Sequence changes in a minibinder designed against MraZ

The target is the transcriptional regulator MraZ from Chloroflexota.

Target sequence: MYFFGTFEHSIDERGRLAIPARYRTAFVDGGVIRPGPEGGLELYTNAGFDSQFSTRLTEATGNDSPEARRLRRGFMSVAYPVELDKQGRILIDRPLRESAMLTGKILIIGCGDYLELWHPDRWAEELARIADLQVQTGQE

Starting binder sequence: SGAMSAEERAELKALLEELEKAMKAKIKNAKTERAREELEDLLKDFKQNPPKNPLEARFYKKLLQEAVKKYSQ

In silico complex, binder last:
Amino acid sequence: MYFFGTFEHSIDERGRLAIPARYRTAFVDGGVIRPGPEGGLELYTNAGFDSQFSTRLTEATGNDSPEARRLRRGFMSVAYPVELDKQGRILIDRPLRESAMLTGKILIIGCGDYLELWHPDRWAEELARIADLQVQTGQE
Amino acid sequence: SGAMSAEERAELKALLEELEKAMKAKIKNAKTERAREELEDLLKDFKQNPPKNPLEARFYKKLLQEAVKKYSQ
Repeated sequence: MYFFGTFEHSIDERGRLAIPARYRTAFVDGGVIRPGPEGGLELYTNAGFDSQFSTRLTEATGNDSPEARRLRRGFMSVAYPVELDKQGRILIDRPLRESAMLTGKILIIGCGDYLELWHPDRWAEELARIADLQVQTGQE
Repeated sequence: SGAMSAEERAELKALLEELEKAMKAKIKNAKTERAREELEDLLKDFKQNPPKNPLEARFYKKLLQEAVKKYSQ
């Protein structure tokens, strides 16, 4: 599954968020959610998460060094399973949604191999950084 | 480029109309409320979330073509 585009959805008071219907079949066996480094949440399929873990372990030298173990712990210790309910929604626990300021309207962003979940104001800031990077590279 | 051509937009509109026709027949004949809601959600998703650039249009077109094939038979 290739995830693309921007979707405006709402998260309810209990933390339930509908996944875009075009992508729900990718999550019938569940998925994995974790905080991202820029303030949004990252949502993976199970296969996508396994691939991301393998990539990060390989980049960390492919051995059992202290650095590799720290990277593994940093990636895995904050990752949690999710499952679709009968209405095509996932439940995001309160600590996770608070860490990303997810309430009311949120943006679901396709990032190729995974989805990101963003507060609209935080996403606007990220778009500004992306635009600055493109100017720096001369890709206007 | 960063913009879709008029031809790309027209092609996607035609595919979406074909999908809507096929899916409305399936929605009308859905045996359970859950099946109906799933079909309605999918059609609504395609209608409310069009592609914004040629790269998105390429993947959106593939999804539309697969959906038309699936729901036309």

All structures and outcomes described here are computed predictions, and none has been checked by experiment.

Design 1 introduces K52Q+Y60R into the starting sequence. The binder's Lys52 grazes target Thr6, and its Tyr60 packs against target Phe4 and Arg22. The pair is predicted to be strongly deleterious, and no reliable bound arrangement emerges. Replacing an aromatic ring with a positive charge beside target Arg22 may cause repulsion, although the two mutations are not separated.

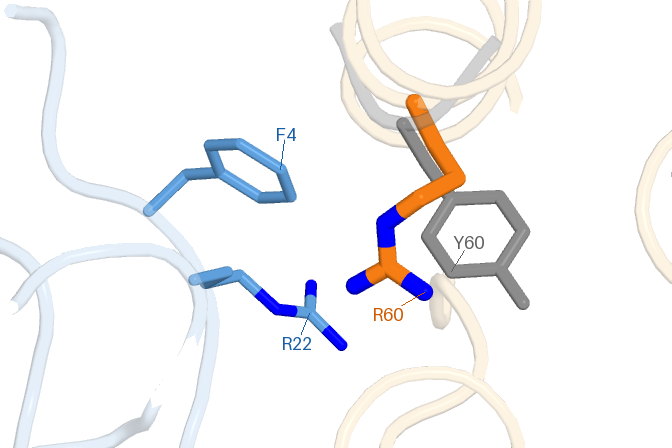
Y60R overlaid on the parent pose near target Phe4 and Arg22, with the old side chain gray, the new one orange and target residues blue. The close-ups each come from a single predicted structure, whose polar contacts are dashed; only those that persist from model to model count as bonds in the text.

Design 2 carries D45Y+Y60Q. Asp45, in binder helix 2, packs against target Ala21 and Arg22 and holds the latter through a salt bridge and backbone hydrogen bonds; Tyr60 meets target Phe4 and Arg22. This design ranks far lower and cannot be placed with confidence. Losing both a carboxylate and a ring around the same arginine is a likely cause.

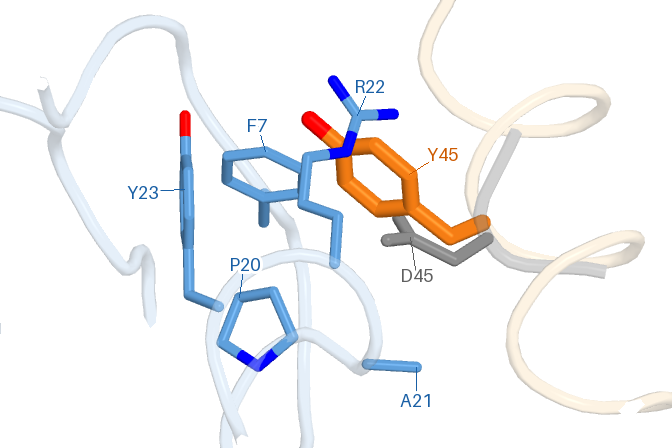
D45Y overlaid on the parent pose near target Phe7, Ala21 and Arg22.

In design 3, the mutations are K26H+R34Y. Lys26, in binder helix 1, has no persistent target contact, and Arg34, in helix 2, only brushes target Lys86. The combination is computed to be favorable and becomes the parent sequence. Neither new residue makes a steady contact, but the interface shifts. Binder Glu38 gains a salt bridge to target Arg24, Leu63 reaches target Met1 and Lys70 reaches target Thr25. Meanwhile, binder Asp45 loses its backbone hydrogen bonds with target Arg22, and Tyr60 leaves target Phe4. Removing a positive charge near target Lys86 may help, but neither mutation can be credited alone.

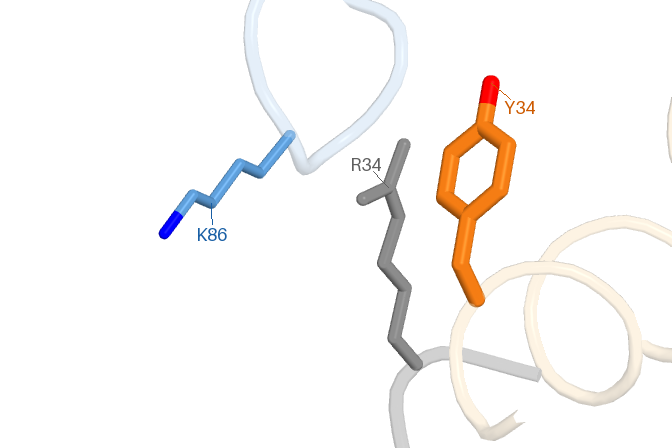
R34Y shown with target Lys86.

Design 4 tests N49L+E66H. The binder's loop residue Asn49 packs on target Phe7 and forms a backbone hydrogen bond with target Arg22, while Glu66 in helix 3 lies at the edge of target Thr25. These mutations are predicted to be very harmful, and the binding mode becomes uncertain. Leucine may disturb the loop geometry that supports the hydrogen bond, though the histidine could also contribute.

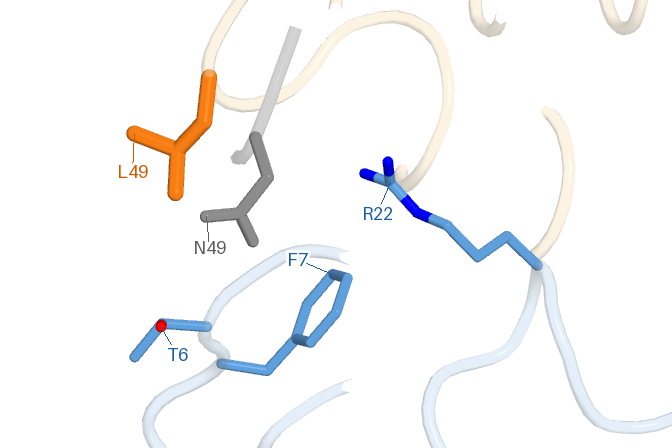
N49L overlaid on the parent pose near target Thr6, Phe7 and Arg22.

Design 5 combines D41N+K70Y. Binder Asp41 packs against target Arg24 and forms a salt bridge with it, and Lys70 in helix 3 rests on target Thr25 and Val28. The pair is predicted to weaken binding greatly, leaving no dependable pose. Asparagine keeps the shape of aspartate without its charge, so the lost salt bridge is a plausible, though not isolated, cause.

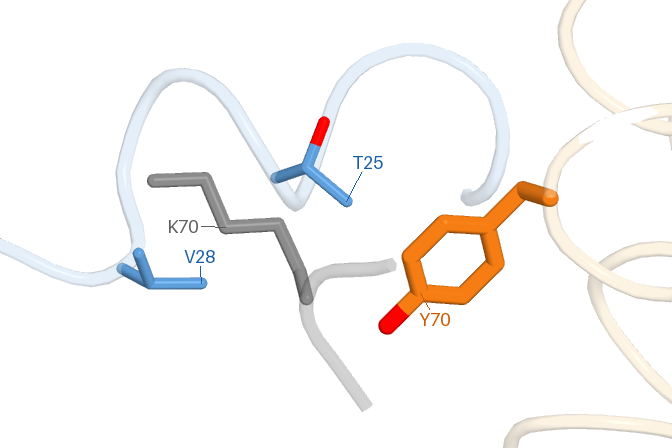
K70Y overlaid on the parent pose near target Thr25 and Val28.

Design 6 makes E38D+D45P in binder helix 2. Glu38 pairs with target Arg24, while Asp45 packs on target Ala21 and Arg22 and pairs with the latter. The change is computed to be highly unfavorable, and the complex is poorly defined. Proline removes the charge facing target Arg22 and probably distorts the helix; the effect of shortening residue 38 cannot be distinguished.

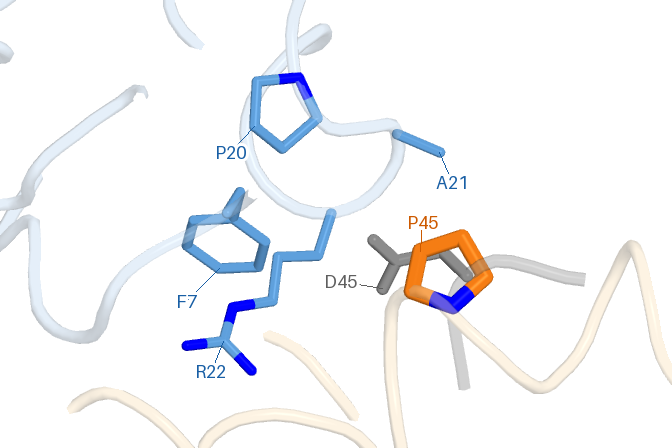
D45P shown with target Pro20, Ala21 and Arg22.

Design 7 contains L42F+Y60F. Binder Leu42 and Tyr60 both pack against target Arg22, from helices 2 and 3 respectively. The design ranks much lower, with no trustworthy placement on the target. A larger residue 42 may crowd the arginine, the hydroxyl of residue 60 may be needed, or both.

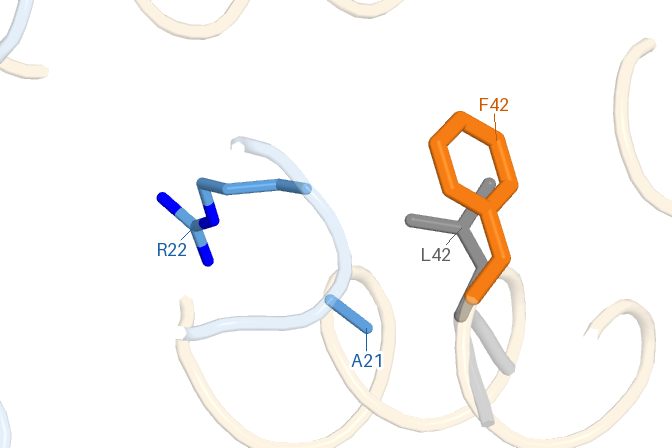
L42F shown with target Ala21 and Arg22.

Design 8 has the single mutation Y71F, near the end of binder helix 3, where the tyrosine packs on target Thr25. It is predicted to be neutral, so the parent sequence is retained. Phenylalanine keeps that contact and also reaches target Val28, suggesting that the hydroxyl is dispensable here.

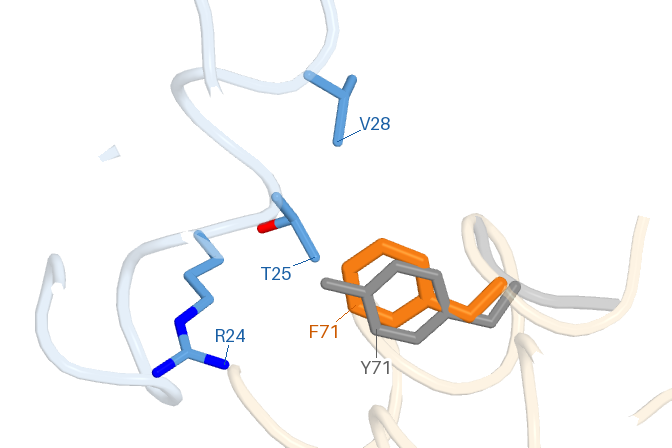
Y71F shown with target Arg24, Thr25 and Val28.

Design 9 introduces F59H+A67S in binder helix 3. Phe59 lies against target Tyr2 and Phe4, and Ala67 is marginally in contact with target Thr25. The pair is predicted to be harmless but offers no gain and is not kept. His59 retains only target Phe4, and Ser67 stays peripheral. The contact with target Tyr2 therefore seems to matter little.

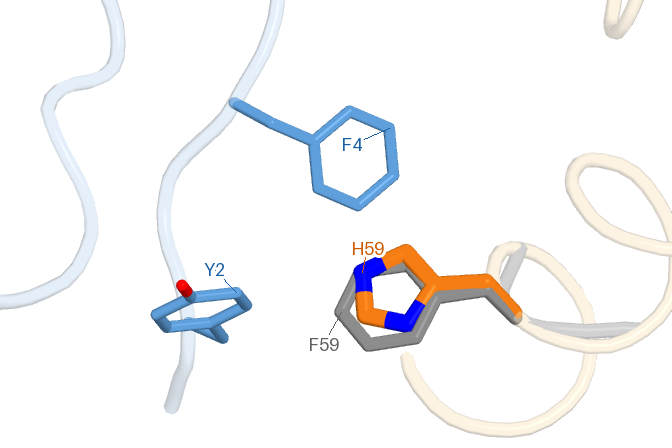
F59H shown with target Tyr2 and Phe4.

Design 10 pairs F59I+K70Y. In the parent sequence, Phe59 touches target Tyr2 and Phe4, and Lys70 touches target Thr25 and Val28. This combination is predicted to strengthen binding substantially and becomes the parent sequence. Ile59 packs on target Phe4 alone, while Tyr70 keeps both of the lysine's partners. A ring may cover the threonine and valine better than a flexible charged chain, and isoleucine may fit the phenylalanine more snugly, but their shares are unknown. Since K70Y is accommodated here, D41N becomes the likelier source of the loss in design 5.

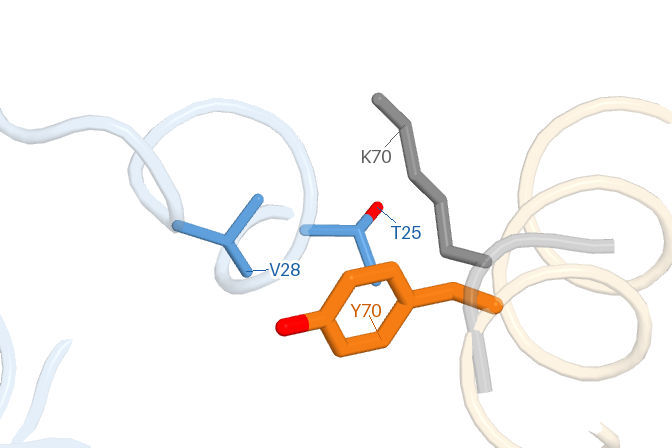
K70Y shown with target Thr25 and Val28.

Design 11 makes L63A in binder helix 3, where the leucine packs against target Met1, Arg22 and Tyr23. The mutation is predicted to be severely deleterious, and no convincing complex is obtained. Alanine is probably too small to fill the space among these residues, leaving a gap in the nonpolar packing.

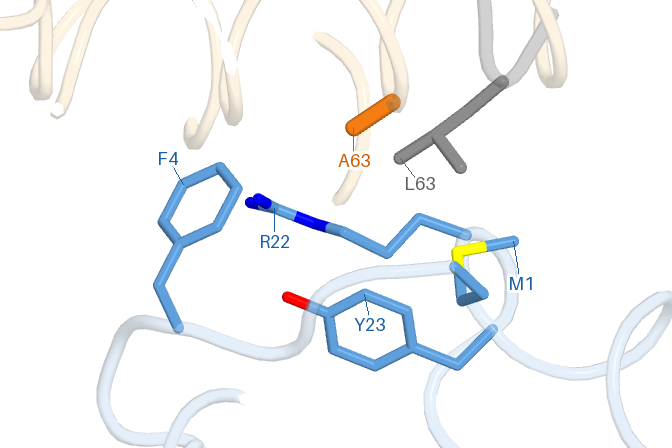
L63A shown with target Met1, Phe4, Arg22 and Tyr23.

In design 12, E38Y+D41H replaces the two binder residues that form salt bridges with target Arg24. The result ranks far below the parent sequence. Tyr38 packs on target Arg24 and hydrogen-bonds to the backbone of target Ala21, but His41 only skims those two residues, and binder Tyr71 loses target Thr25. The new contacts apparently cannot compensate for leaving the arginine without an acidic partner.

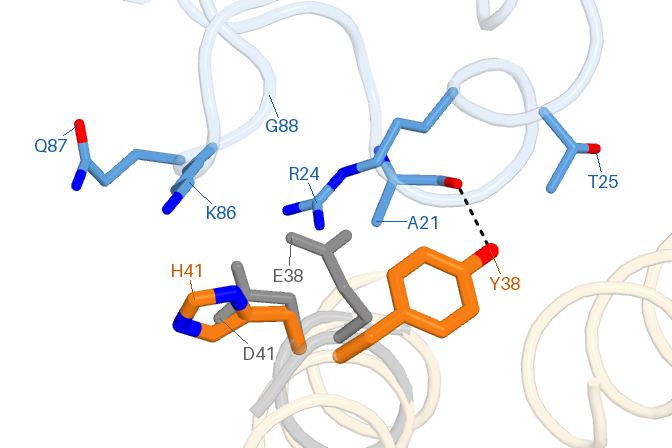
E38Y+D41H shown with target Ala21, Arg24, Thr25 and Lys86.

Design 13 tests Y60F alone, at the binder tyrosine that packs on target Arg22. The mutation is computed to be strongly unfavorable, and the pose is no longer well determined. This implicates the hydroxyl and could account for design 7 without any contribution from L42F. The tyrosine shows no hydrogen bond to the target, so the contacts do not reveal why the hydroxyl matters.

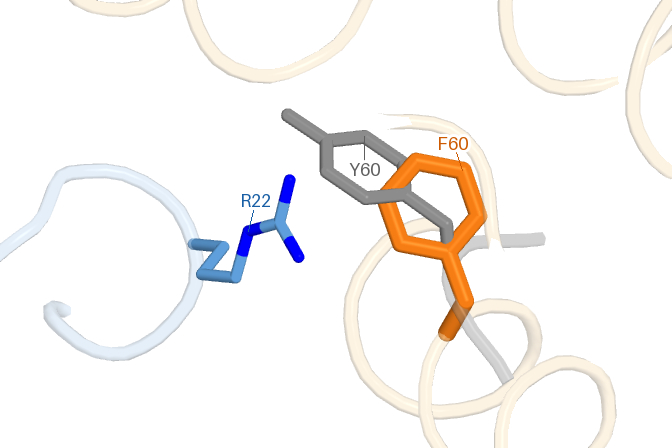
Y60F shown with target Arg22.

Design 14 carries E38M, at the binder glutamate that pairs with target Arg24. It is predicted to be beneficial and becomes the parent sequence. Met38 gives up the salt bridge and makes only light contact with target Arg24 and Lys86, which does not explain the gain. Methionine may stabilize the helix or cost less to shield from water, while binder Asp41 still supplies the arginine with a countercharge. The losses in designs 6 and 12 thus more plausibly involve binder positions 45 and 41, although the residues tried at position 38 may also fit poorly.

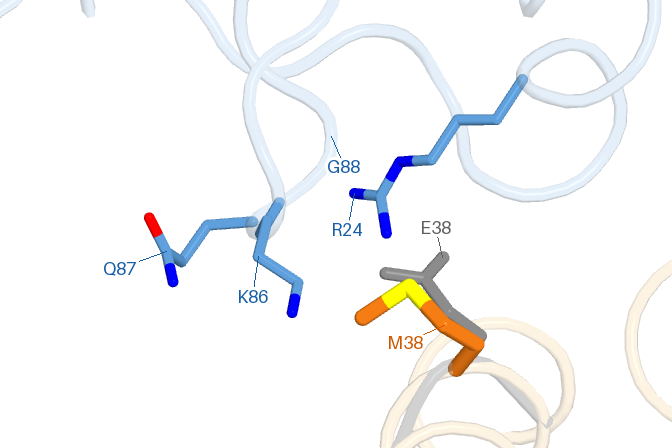
E38M shown with target Arg24 and Lys86.

Design 15 combines D41Q+L42Y. Binder Asp41 packs on and pairs with target Arg24, and Leu42 sits against target Ala21 and Arg22. The pair is predicted to weaken binding sharply, with no reliable docking. Glutamine removes the remaining salt bridge to target Arg24, and tyrosine may be too bulky for the leucine's site; either could be responsible.

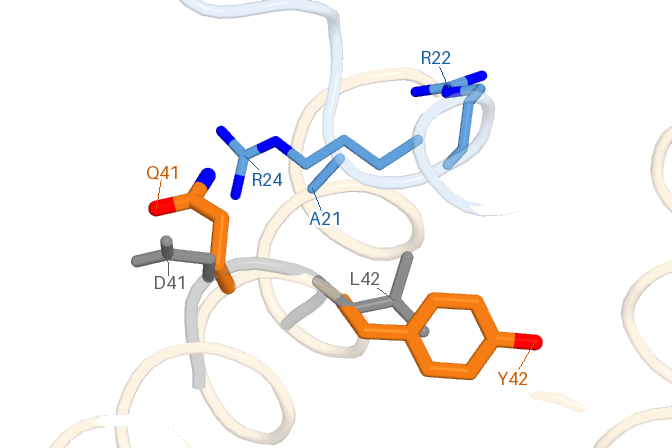
D41Q+L42Y overlaid on the parent pose near target Ala21, Arg22 and Arg24.

Design 16 introduces G2A in the binder's N-terminal loop, where the glycine has no lasting contact with the target. The design ranks much lower, and its placement is uncertain. The interface contacts offer no explanation for so large an effect.

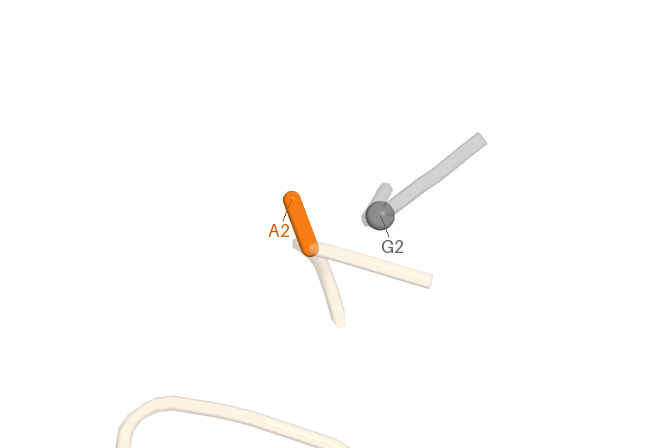
G2A overlaid on the parent pose, with no target residue close enough to be drawn.

Design 17 makes E17A+Y60F. Glu17, in binder helix 1, has no regular partner on the target, whereas Tyr60 packs on target Arg22. The combination is predicted to be very harmful and yields no well-defined complex. Y60F had a similar effect alone, so little can be inferred about E17A.

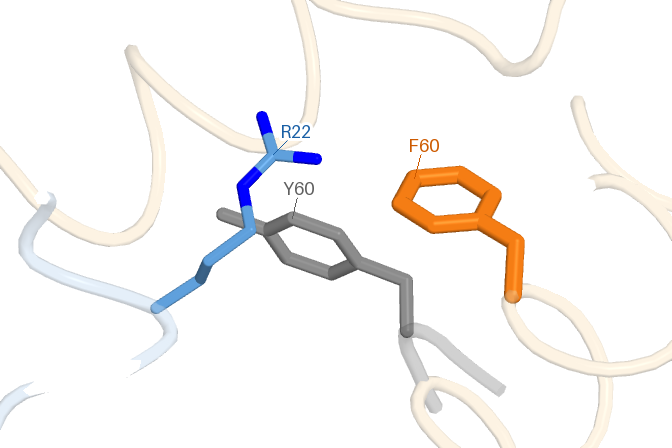
Y60F overlaid on the parent pose near target Arg22.

Design 18 tests Y71K, at the binder tyrosine resting on target Thr25. This mutation is computed to be highly unfavorable. Lys71 makes no steady target contact. Because phenylalanine was tolerated here, the likely cause is the loss of the ring, perhaps compounded by a positive charge near target Arg24.

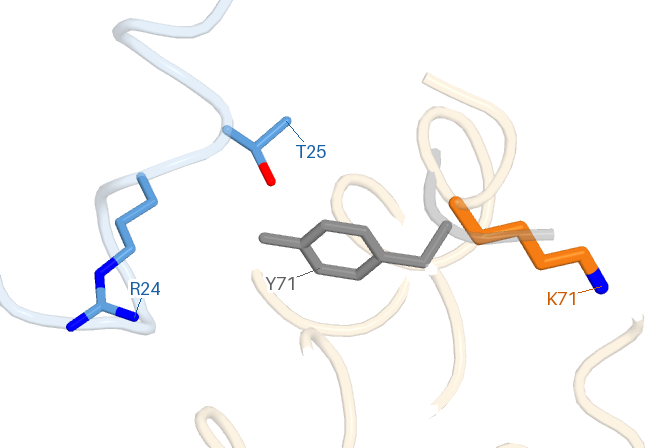
Y71K shown with target Arg24 and Thr25.

The best sequence overall is design 14, which carries K26H+R34Y+E38M+F59I+K70Y. It ranks far higher than the starting sequence, and its interface is predicted with confidence.

Final binder sequence: SGAMSAEERAELKALLEELEKAMKAHIKNAKTEYAREMLEDLLKDFKQNPPKNPLEARIYKKLLQEAVKYYSQ

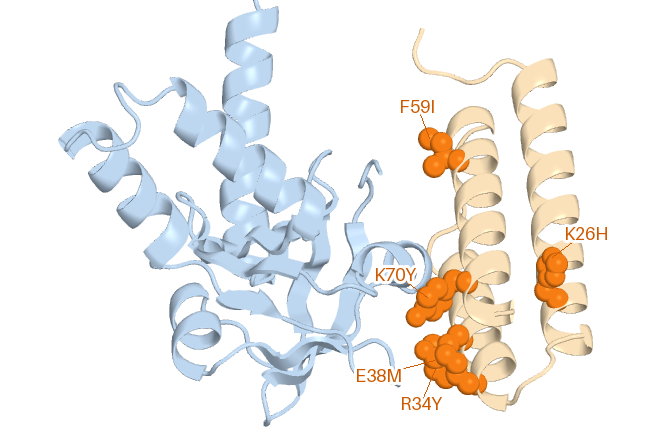
The final complex, with the target pale blue, the binder pale orange and the side chains that differ from the start as orange spheres.

The predictions favor a binder that meets the target's two interface arginines with acidic side chains and surrounds them with close packing. Binder Asp41 pairs with target Arg24 and Asp45 with target Arg22. Every design replacing either aspartate ranks far lower, though each also carries a second mutation. Target Arg22 is further enclosed by binder Leu42, Tyr60 and Leu63 and by a backbone hydrogen bond with Asn49, which also packs on target Phe7. Single mutations give the clearest support for tyrosine at position 60 and for the bulk of leucine at 63. Position 38 does better with methionine than with an additional acid.

At the flanks, the predictions favor binder Ile59 beside Glu56 against target Phe4, and aromatic rings at binder positions 70 and 71 over target Thr25 and Val28, with tyrosine or phenylalanine acceptable at 71. Binder Tyr34 packs on target Lys86 in the final model. The changes to avoid are neutralizing the two aspartates, removing the hydroxyl at 60, shrinking residue 63, placing lysine at 71 and, for unexplained reasons, replacing Gly2 with alanine. Aromatic residues at 42, proline at 45 and leucine at 49 are also disfavored, on the less certain evidence of paired mutations.